# Design review: a minibinder against a YpoC-like domain

This site asks a binder to handle two kinds of chemistry at once. Aromatic and aliphatic side chains lie among charged and polar ones, so covering the nonpolar surface also means meeting groups that need a partner or access to water. The target is a YpoC-like domain-containing protein from Paenisporosarcina, and the binder is a helical miniprotein of 65 residues. All structures and binding changes here are computed predictions, not measurements.

Target sequence: MIRFDAKHAHKEHLSGILSQWSTLKEMIQDAFKLKNKGVHEQMLLGIKLYEDLLVQVSESTSFKPDEIQDYEIIPLNGKERYIFIITNSNRYVASSQLNELFDETIKKIARLRIKSN

Starting binder: MRKMTDREKERLIRRVFGNPRMRRKVIRAFGFPPDDLSKLGMIYDEMMEFSTKSLVLLLRIAAAL

Predicted structure:
Amino acid sequence: MIRFDAKHAHKEHLSGILSQWSTLKEMIQDAFKLKNKGVHEQMLLGIKLYEDLLVQVSESTSFKPDEIQDYEIIPLNGKERYIFIITNSNRYVASSQLNELFDETIKKIARLRIKSN
Amino acid sequence: MRKMTDREKERLIRRVFGNPRMRRKVIRAFGFPPDDLSKLGMIYDEMMEFSTKSLVLLLRIAAAL
């Protein structure tokens, strides 16, 4: 079990990651729409950013892909969703699933942050 | 997991599209409104290009929606 760490989950600690994701998700969507060759690299950056989010709010010093389901903060079916995204990172559907995974994780962070008090 | 032939994939996808509940869930998994049938052509083309493992994962993800 990789536990949620509320001390590192305050908005001040997340603002950089969330700001970068807000910009990047629009760039990814536009890149798929325009069939831009750079979309694969942008998706890899988005995946890394999601991994950084998990580490930021967890009792972990580095991302542990083999233990993805053991992160307390991971959403329902997160392992299968994460594997699908990284395996199909050049596909439009993976970008949709990455955005959903981000949104669900952010909502869960907010919920767990309140309960930790 | 056994590798599906293209014919087997096509048959599976057509079965999914013929099931209104699963069709809606697959469209939603792609980030589109579930009743937007105009997207099925693009979705079909994408699903045909997936590996067997990825296609099965996508369908399991969609079924949970």

At the start, binder helix 4 lays L57, L58 and I61 against target F84, while its S54 hydrogen-bonds to target N88 and its R60 forms a salt bridge with target E80. Just before that helix, binder F50 reaches target F84, N88, R91 and V93, and binder E49 pairs with R91. At the end of helix 2, the backbone of binder A29 and G31 hydrogen-bonds to target S96, with A29 also bonding to Q97. Binder F30 and F32 rest on target V93 and Y92, respectively.

Each trial makes substitutions in the template, meaning the best binder so far, and is judged against it.

## Helix 2 and the R91 edge

Trial 1 makes A29V in helix 2, and the modelled interaction gets stronger. Valine keeps alanine's backbone hydrogen bonds to target S96 and Q97 and adds side-chain contact with Q97. That extra covered surface may explain the gain in this background. A29V enters the template.

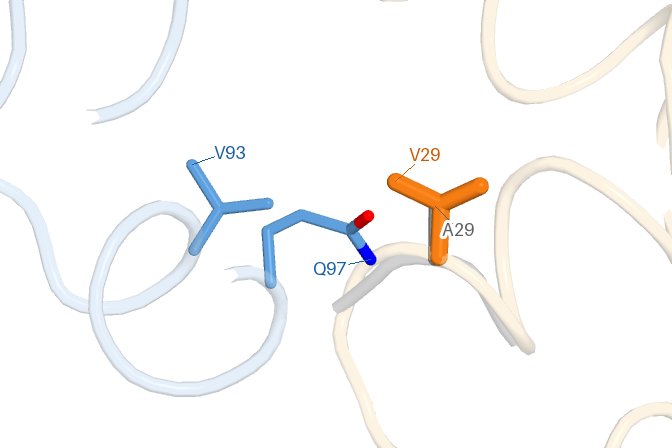
A29V beside target V93 and Q97, with the old side chain in gray, the new one in orange and target residues in blue. Here and below, any dashes link polar atoms that lie close in one sampled model; the text follows the consensus of the predictions, so the two can differ.

With E46Q in helix 3, trial 2 gives a much weaker modelled interaction. In the template, E46 forms a salt bridge with target R91. Glutamine has a similar shape but no charge, and finds no lasting partner on the target. The backbone bond from binder V29 to target S96 also disappears. The charge probably helps seat the binder, and E46 stays.

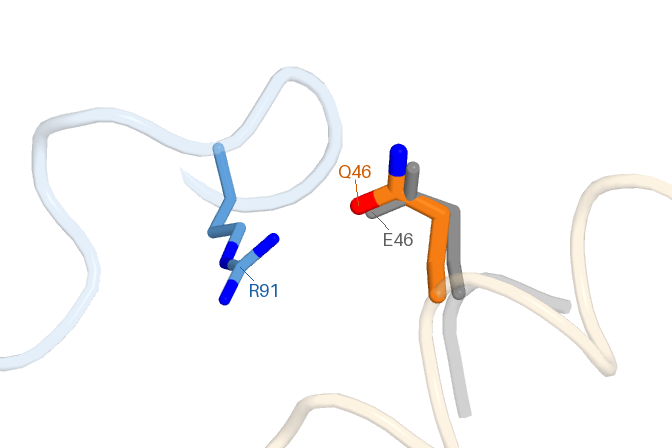
E46Q and target R91.

Trial 3 combines F30I+I61W, in helices 2 and 4, and the modelled interaction weakens sharply. F30 had covered target V93, and I61 had lain against target R81 and F84, but the variant cannot be placed reliably. Tryptophan may be too bulky, or isoleucine may fit poorly at the helix end; the pair does not separate these possibilities. Neither is kept.

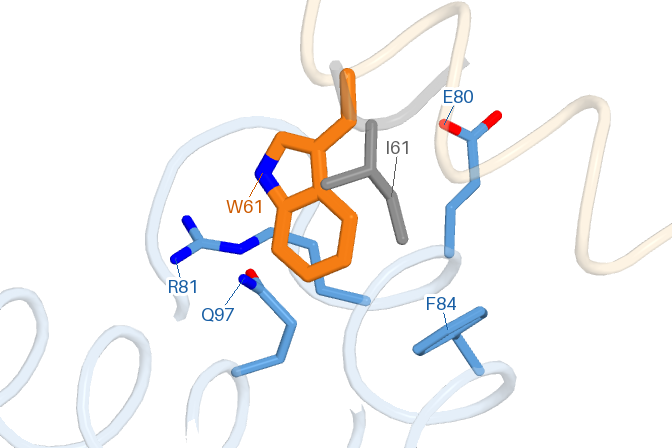
I61W among target E80, R81, F84 and Q97.

F30M, in trial 4, leaves the modelled interaction about the same. Methionine takes over the contact with target V93, suggesting that a flexible nonpolar chain can stand in for the ring. Binder V29 and G31 lose their backbone bonds to target S96 at no evident net cost, so the S96 bond alone is unlikely to explain trial 2. The template retains F30.

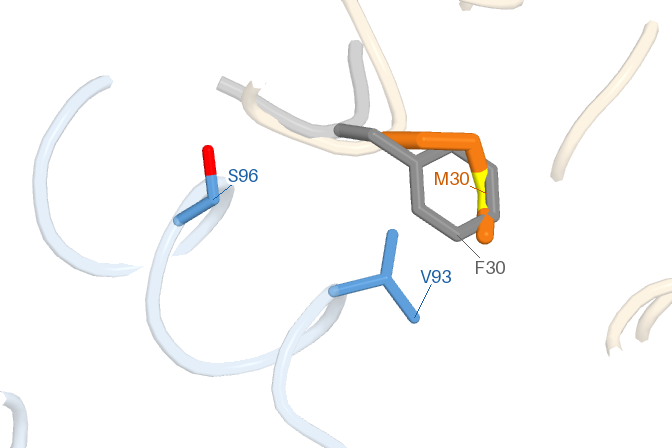
F30M next to target V93 and S96.

## From the end of helix 3 to the F84 patch

Trial 5 pairs E49Y+L57M, and the modelled interaction becomes much weaker. In helix 3, E49 only grazes target R91 in this template, whereas tyrosine lies against it. In helix 4, methionine keeps leucine's contacts with target I83 and F84 but loses E80, which binder I61 now touches. These modest shifts do not explain so large a drop, and both substitutions are discarded.

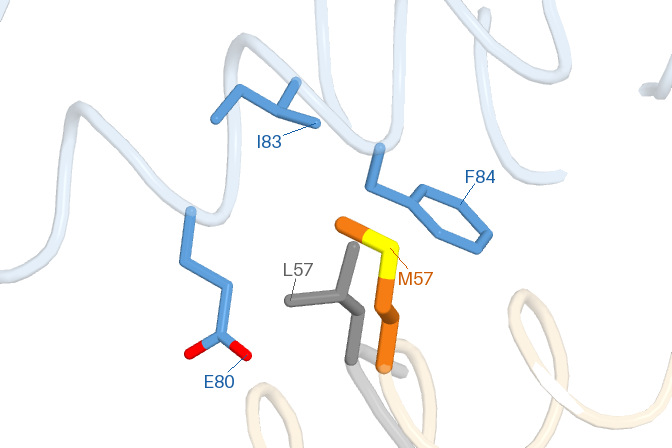
L57M facing target E80, I83 and F84.

In trial 6, E49Q+I61Y greatly weakens the modelled interaction. No dependable bound arrangement emerges, so nothing can be said of what replaces E49 near target R91 or I61 on target R81 and F84. As in trial 3, an aromatic ring at position 61 is a suspect, though again it arrives with another change. The template stands.

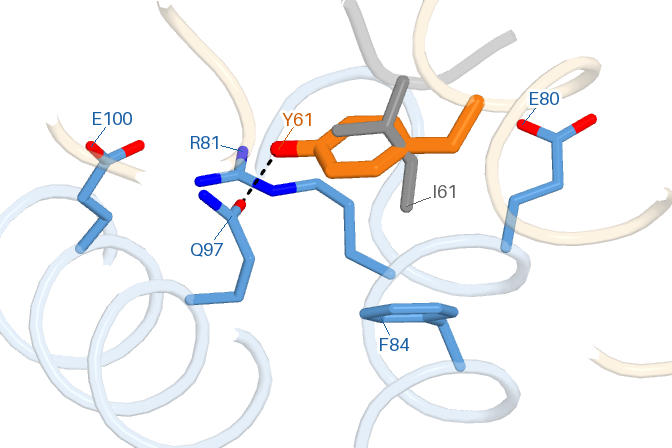
I61Y with target E80, R81, F84, Q97 and E100.

Trial 7 places F50Y in the loop before helix 4, with little change in the modelled interaction. Tyrosine still meets target F84 and R91 but gives up N88 and V93. Binder E46 now touches R91 without a salt bridge, while binder M42 reaches target Y92 and the F30 backbone bonds to target S96. The gains and losses may offset each other. F50Y is not adopted.

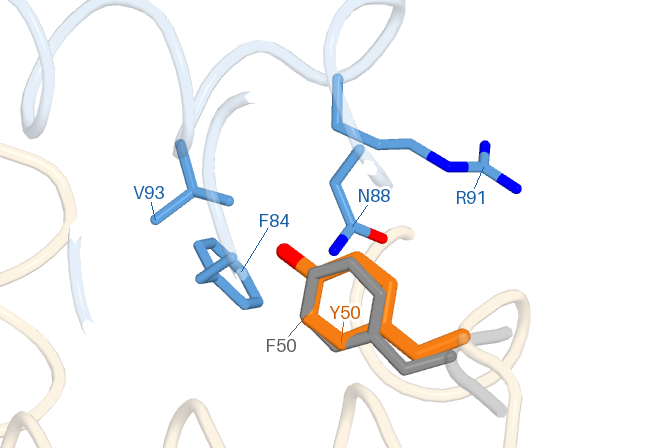
F50Y amid target F84, N88, R91 and V93.

E49D+F50Q follows in trial 8, and the modelled interaction is far weaker. The binder has no trustworthy placement. Aspartate shortens the acidic side chain near target R91, and glutamine puts a polar amide where a ring had covered target F84 and V93. Losing that nonpolar cover is a plausible cause, but it is not isolated. Both are dropped.

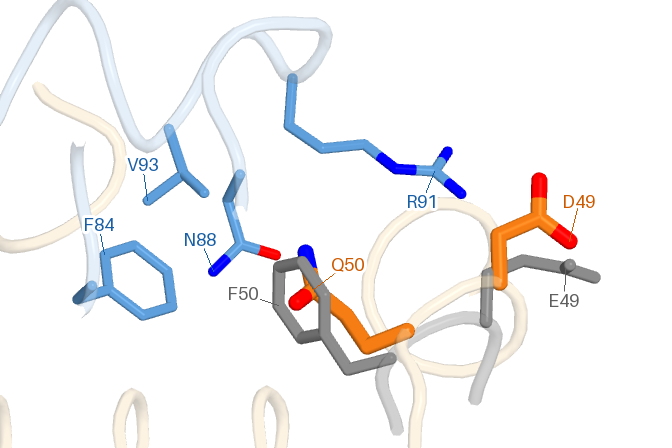
E49D+F50Q with target F84, N88, R91 and V93.

Trial 9 tests E49Y alone: the modelled interaction gets weaker. Tyrosine again makes fuller contact with target R91 than glutamate does, so more contact is no guarantee of a gain. The bulky ring may suit this polar edge poorly, and it is rejected. The loss is smaller than in trial 5, which suggests that L57M adds a cost there.

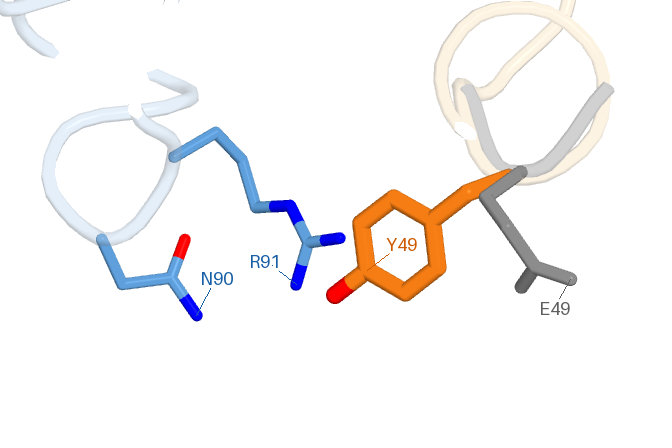
E49Y near target N90 and R91.

After E49Q in trial 10, the modelled interaction is essentially unchanged. Glutamine rests against target R91 and hydrogen-bonds to it, replacing glutamate's glancing contact. Charge thus seems dispensable at position 49, unlike at position 46, although both face the same arginine. The result also points to I61Y as the likely problem in trial 6. E49 remains.

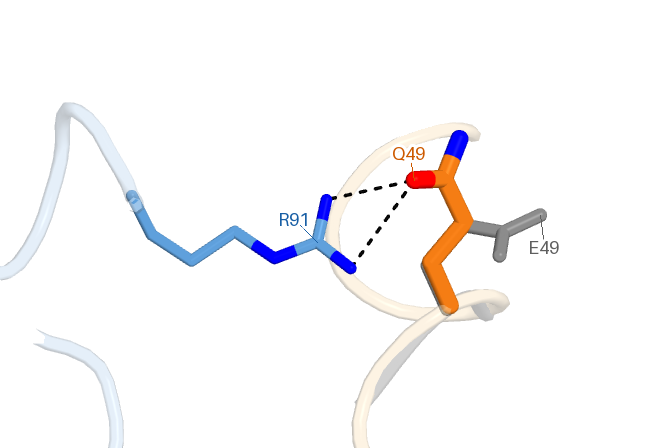
E49Q beside target R91.

Trial 11 introduces I61E in helix 4 and makes the modelled interaction much weaker. Isoleucine's contacts with target R81 and F84 give way to an uncertain binding position. An acid could in principle pair with R81, but it would also sit close to the F84 ring and the like-charged target E80. The spot appears to prefer a nonpolar side chain, and I61 stays.

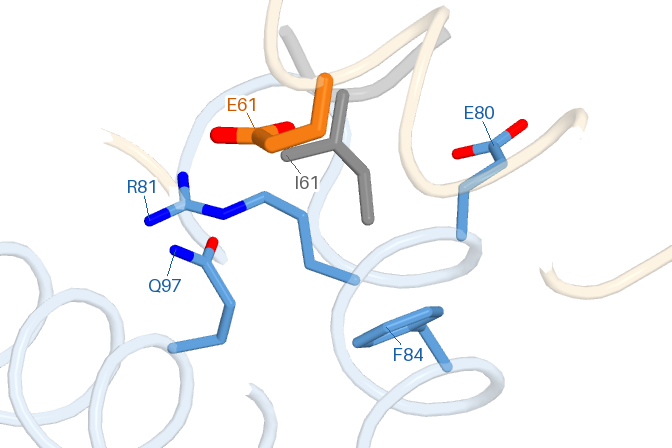
I61E among target E80, R81, F84 and Q97.

## Around target Q97

V29A+Y44F, in trial 12, weakens the modelled interaction. Alanine preserves the backbone bonds to target S96 and Q97 but loses valine's side-chain contact with Q97. Position 44, in helix 3, has no persistent target contact with either ring. Undoing trial 1 probably accounts for the decline, although an indirect effect of Y44F is possible. The pair is set aside.

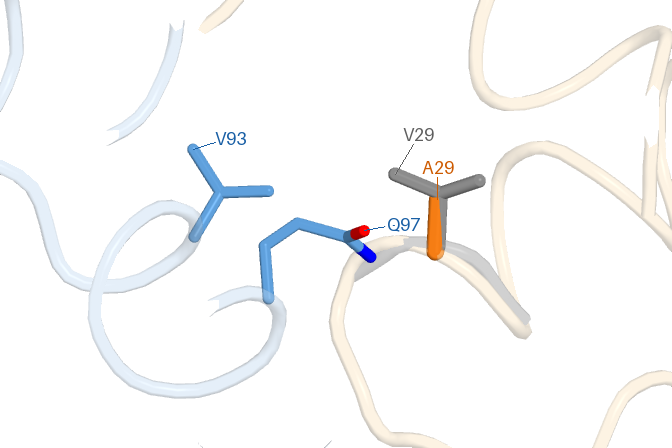
V29A beside target V93 and Q97.

Trial 13 makes V29L, and the modelled interaction comes out weaker. Leucine touches target V93 as well as Q97, and binder I61 gains contact with target E80. The backbone at position 29 still bonds to Q97 but no longer to S96. Since trial 4 tolerates losing that bond, the cause may instead be a less comfortable fit for the longer side chain. Valine is retained.

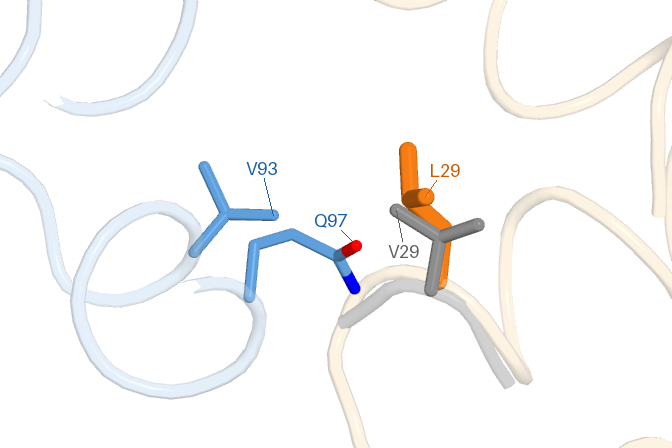
V29L with target V93 and Q97.

With I61D in trial 14, the modelled interaction weakens greatly. Where isoleucine had nestled against target R81 and F84, the variant yields no credible complex. Both acids now give the same result, which implicates charge or lost nonpolar surface more than side-chain length. The template is unaltered.

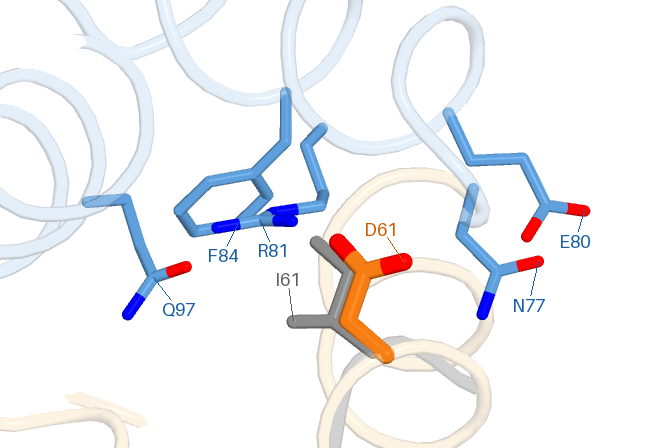
I61D, laid onto the template's pose, with target N77, E80, R81, F84 and Q97.

## Helix 3 across R91 and Y92

Trial 15 brings D6R+M42F, and the modelled interaction gets much stronger. M42 has no consistent target contact in the template, but phenylalanine reaches from helix 3 to target Y92. A rigid ring is well suited to covering another aromatic side chain. Position 6, in helix 1, makes no regular contact before or after. M42F is therefore the likelier source of the gain, though the charge reversal could act indirectly and neither is tested alone. Both join the template.

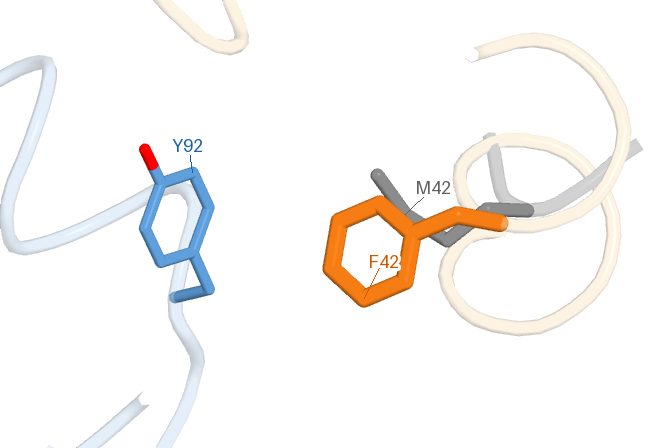
M42F and target Y92.

In trial 16, R28L+E46P leaves the modelled interaction far weaker, with no reliable placement for the binder. R28, in helix 2, had only brushed target E100, whereas E46 had held the salt bridge to target R91. Proline removes that charge and tends to disrupt helices, making it the more probable cause, though R28L may contribute. Neither carries forward.

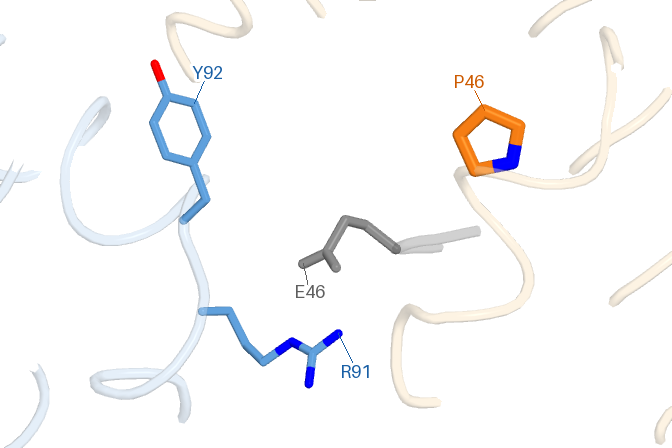
E46P, superimposed on the template's pose, with target R91 and Y92.

## The loop at F84 and the end of helix 2

Trial 17 makes F50L in the loop, and the modelled interaction strengthens. Phenylalanine had spanned target F84, N88, R91 and V93. Leucine confines itself to F84, and binder I61 picks up target E80. A smaller nonpolar residue may let helix 4 settle better, but the E80 contact also appears in weaker variants and cannot by itself explain the gain. F50L is carried forward.

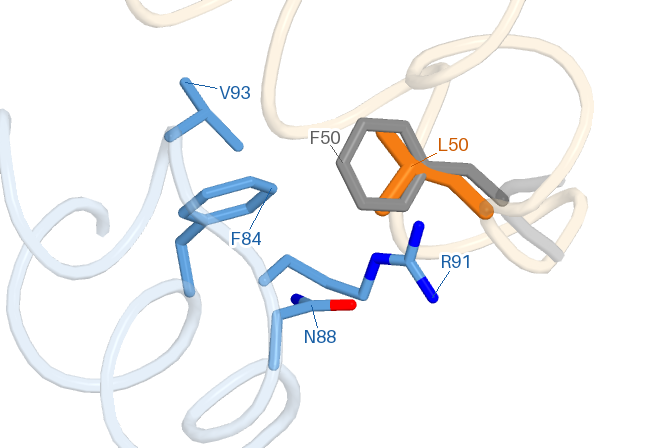
F50L amid target F84, N88, R91 and V93.

Trial 18 applies V29A+Y44F to this newer template, and the modelled interaction holds about level. As before, alanine keeps the backbone bonds and loses side-chain contact with target Q97, while position 44 stays out of the interface. Binder L58 gains contact with target V93. The contrast with trial 12 suggests that the cost of a substitution depends on the rest of the interface. The pair is not adopted.

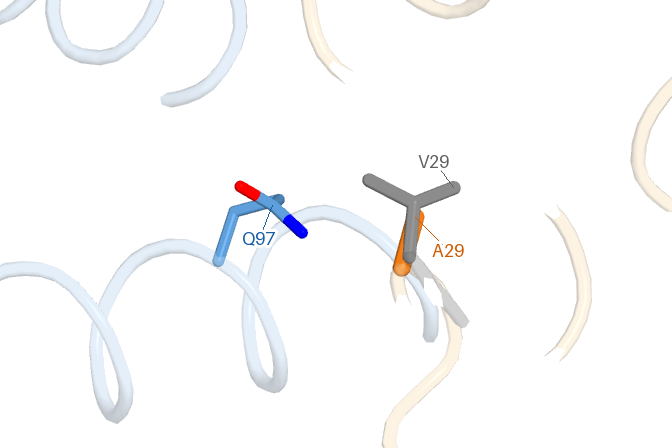
V29A next to target Q97.

V29A alone, in trial 19, makes no appreciable difference to the modelled interaction. The backbone bonds to target S96 and Q97 persist without valine's side-chain contact. Neither Y44F nor the added L58 contact is needed to compensate, so the substitutions adopted since trial 12 may have made valine less important. The template keeps V29.

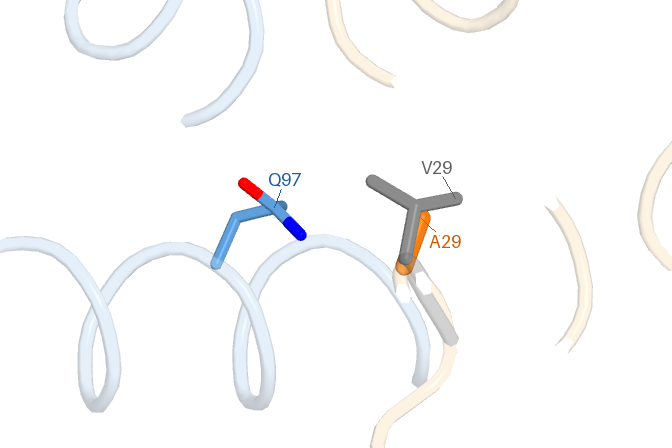
V29A and target Q97.

## The whole interface

The best design is the template from trial 17, carrying D6R+A29V+M42F+F50L. Its modelled interaction is much stronger than that of the starting binder, and its interface is predicted with confidence.

Final binder: MRKMTRREKERLIRRVFGNPRMRRKVIRVFGFPPDDLSKLGFIYDEMMELSTKSLVLLLRIAAAL

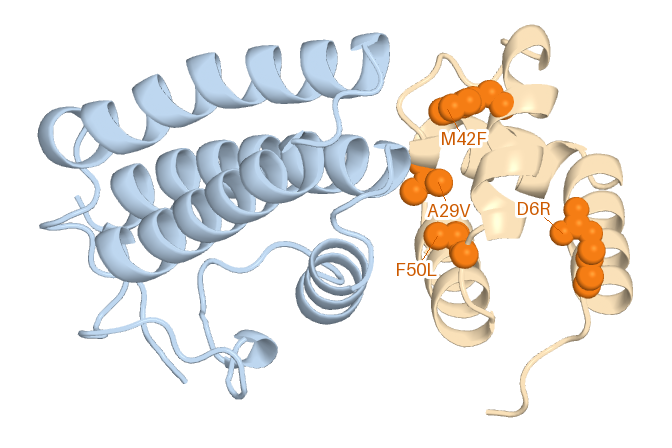
The final complex, with the target in pale blue, the binder in pale orange and side chains that differ from the start as orange spheres.

The predictions favor aliphatic cover over target F84, supplied by binder L50, L57, L58 and I61. At position 50, leucine does better than phenylalanine, while tyrosine brings no gain. Target Y92 appears to suit aromatic partners, F32 and F42, although the evidence for F42 is shared with D6R. Target V93 accepts either phenylalanine or methionine at binder position 30.

Among the polar contacts, the predictions favor glutamate at position 46 for target R91, with glutamate or glutamine at 49. The backbone of binder residues 29 to 31 meets target S96 and Q97, and position 29 is best kept small: valine helps early, and alanine matches it in the final background. Binder S54 and R60 pair with target N88 and E80, but like F32 and L58 they are never varied, so their importance is untested.

The predictions argue against acids at 61, neutralizing E46, tyrosine at 49 and leucine at 29. Large aromatics at 61, proline at 46, glutamine at 50 and methionine at 57 also look unfavorable, with the caution that each appears only alongside another substitution.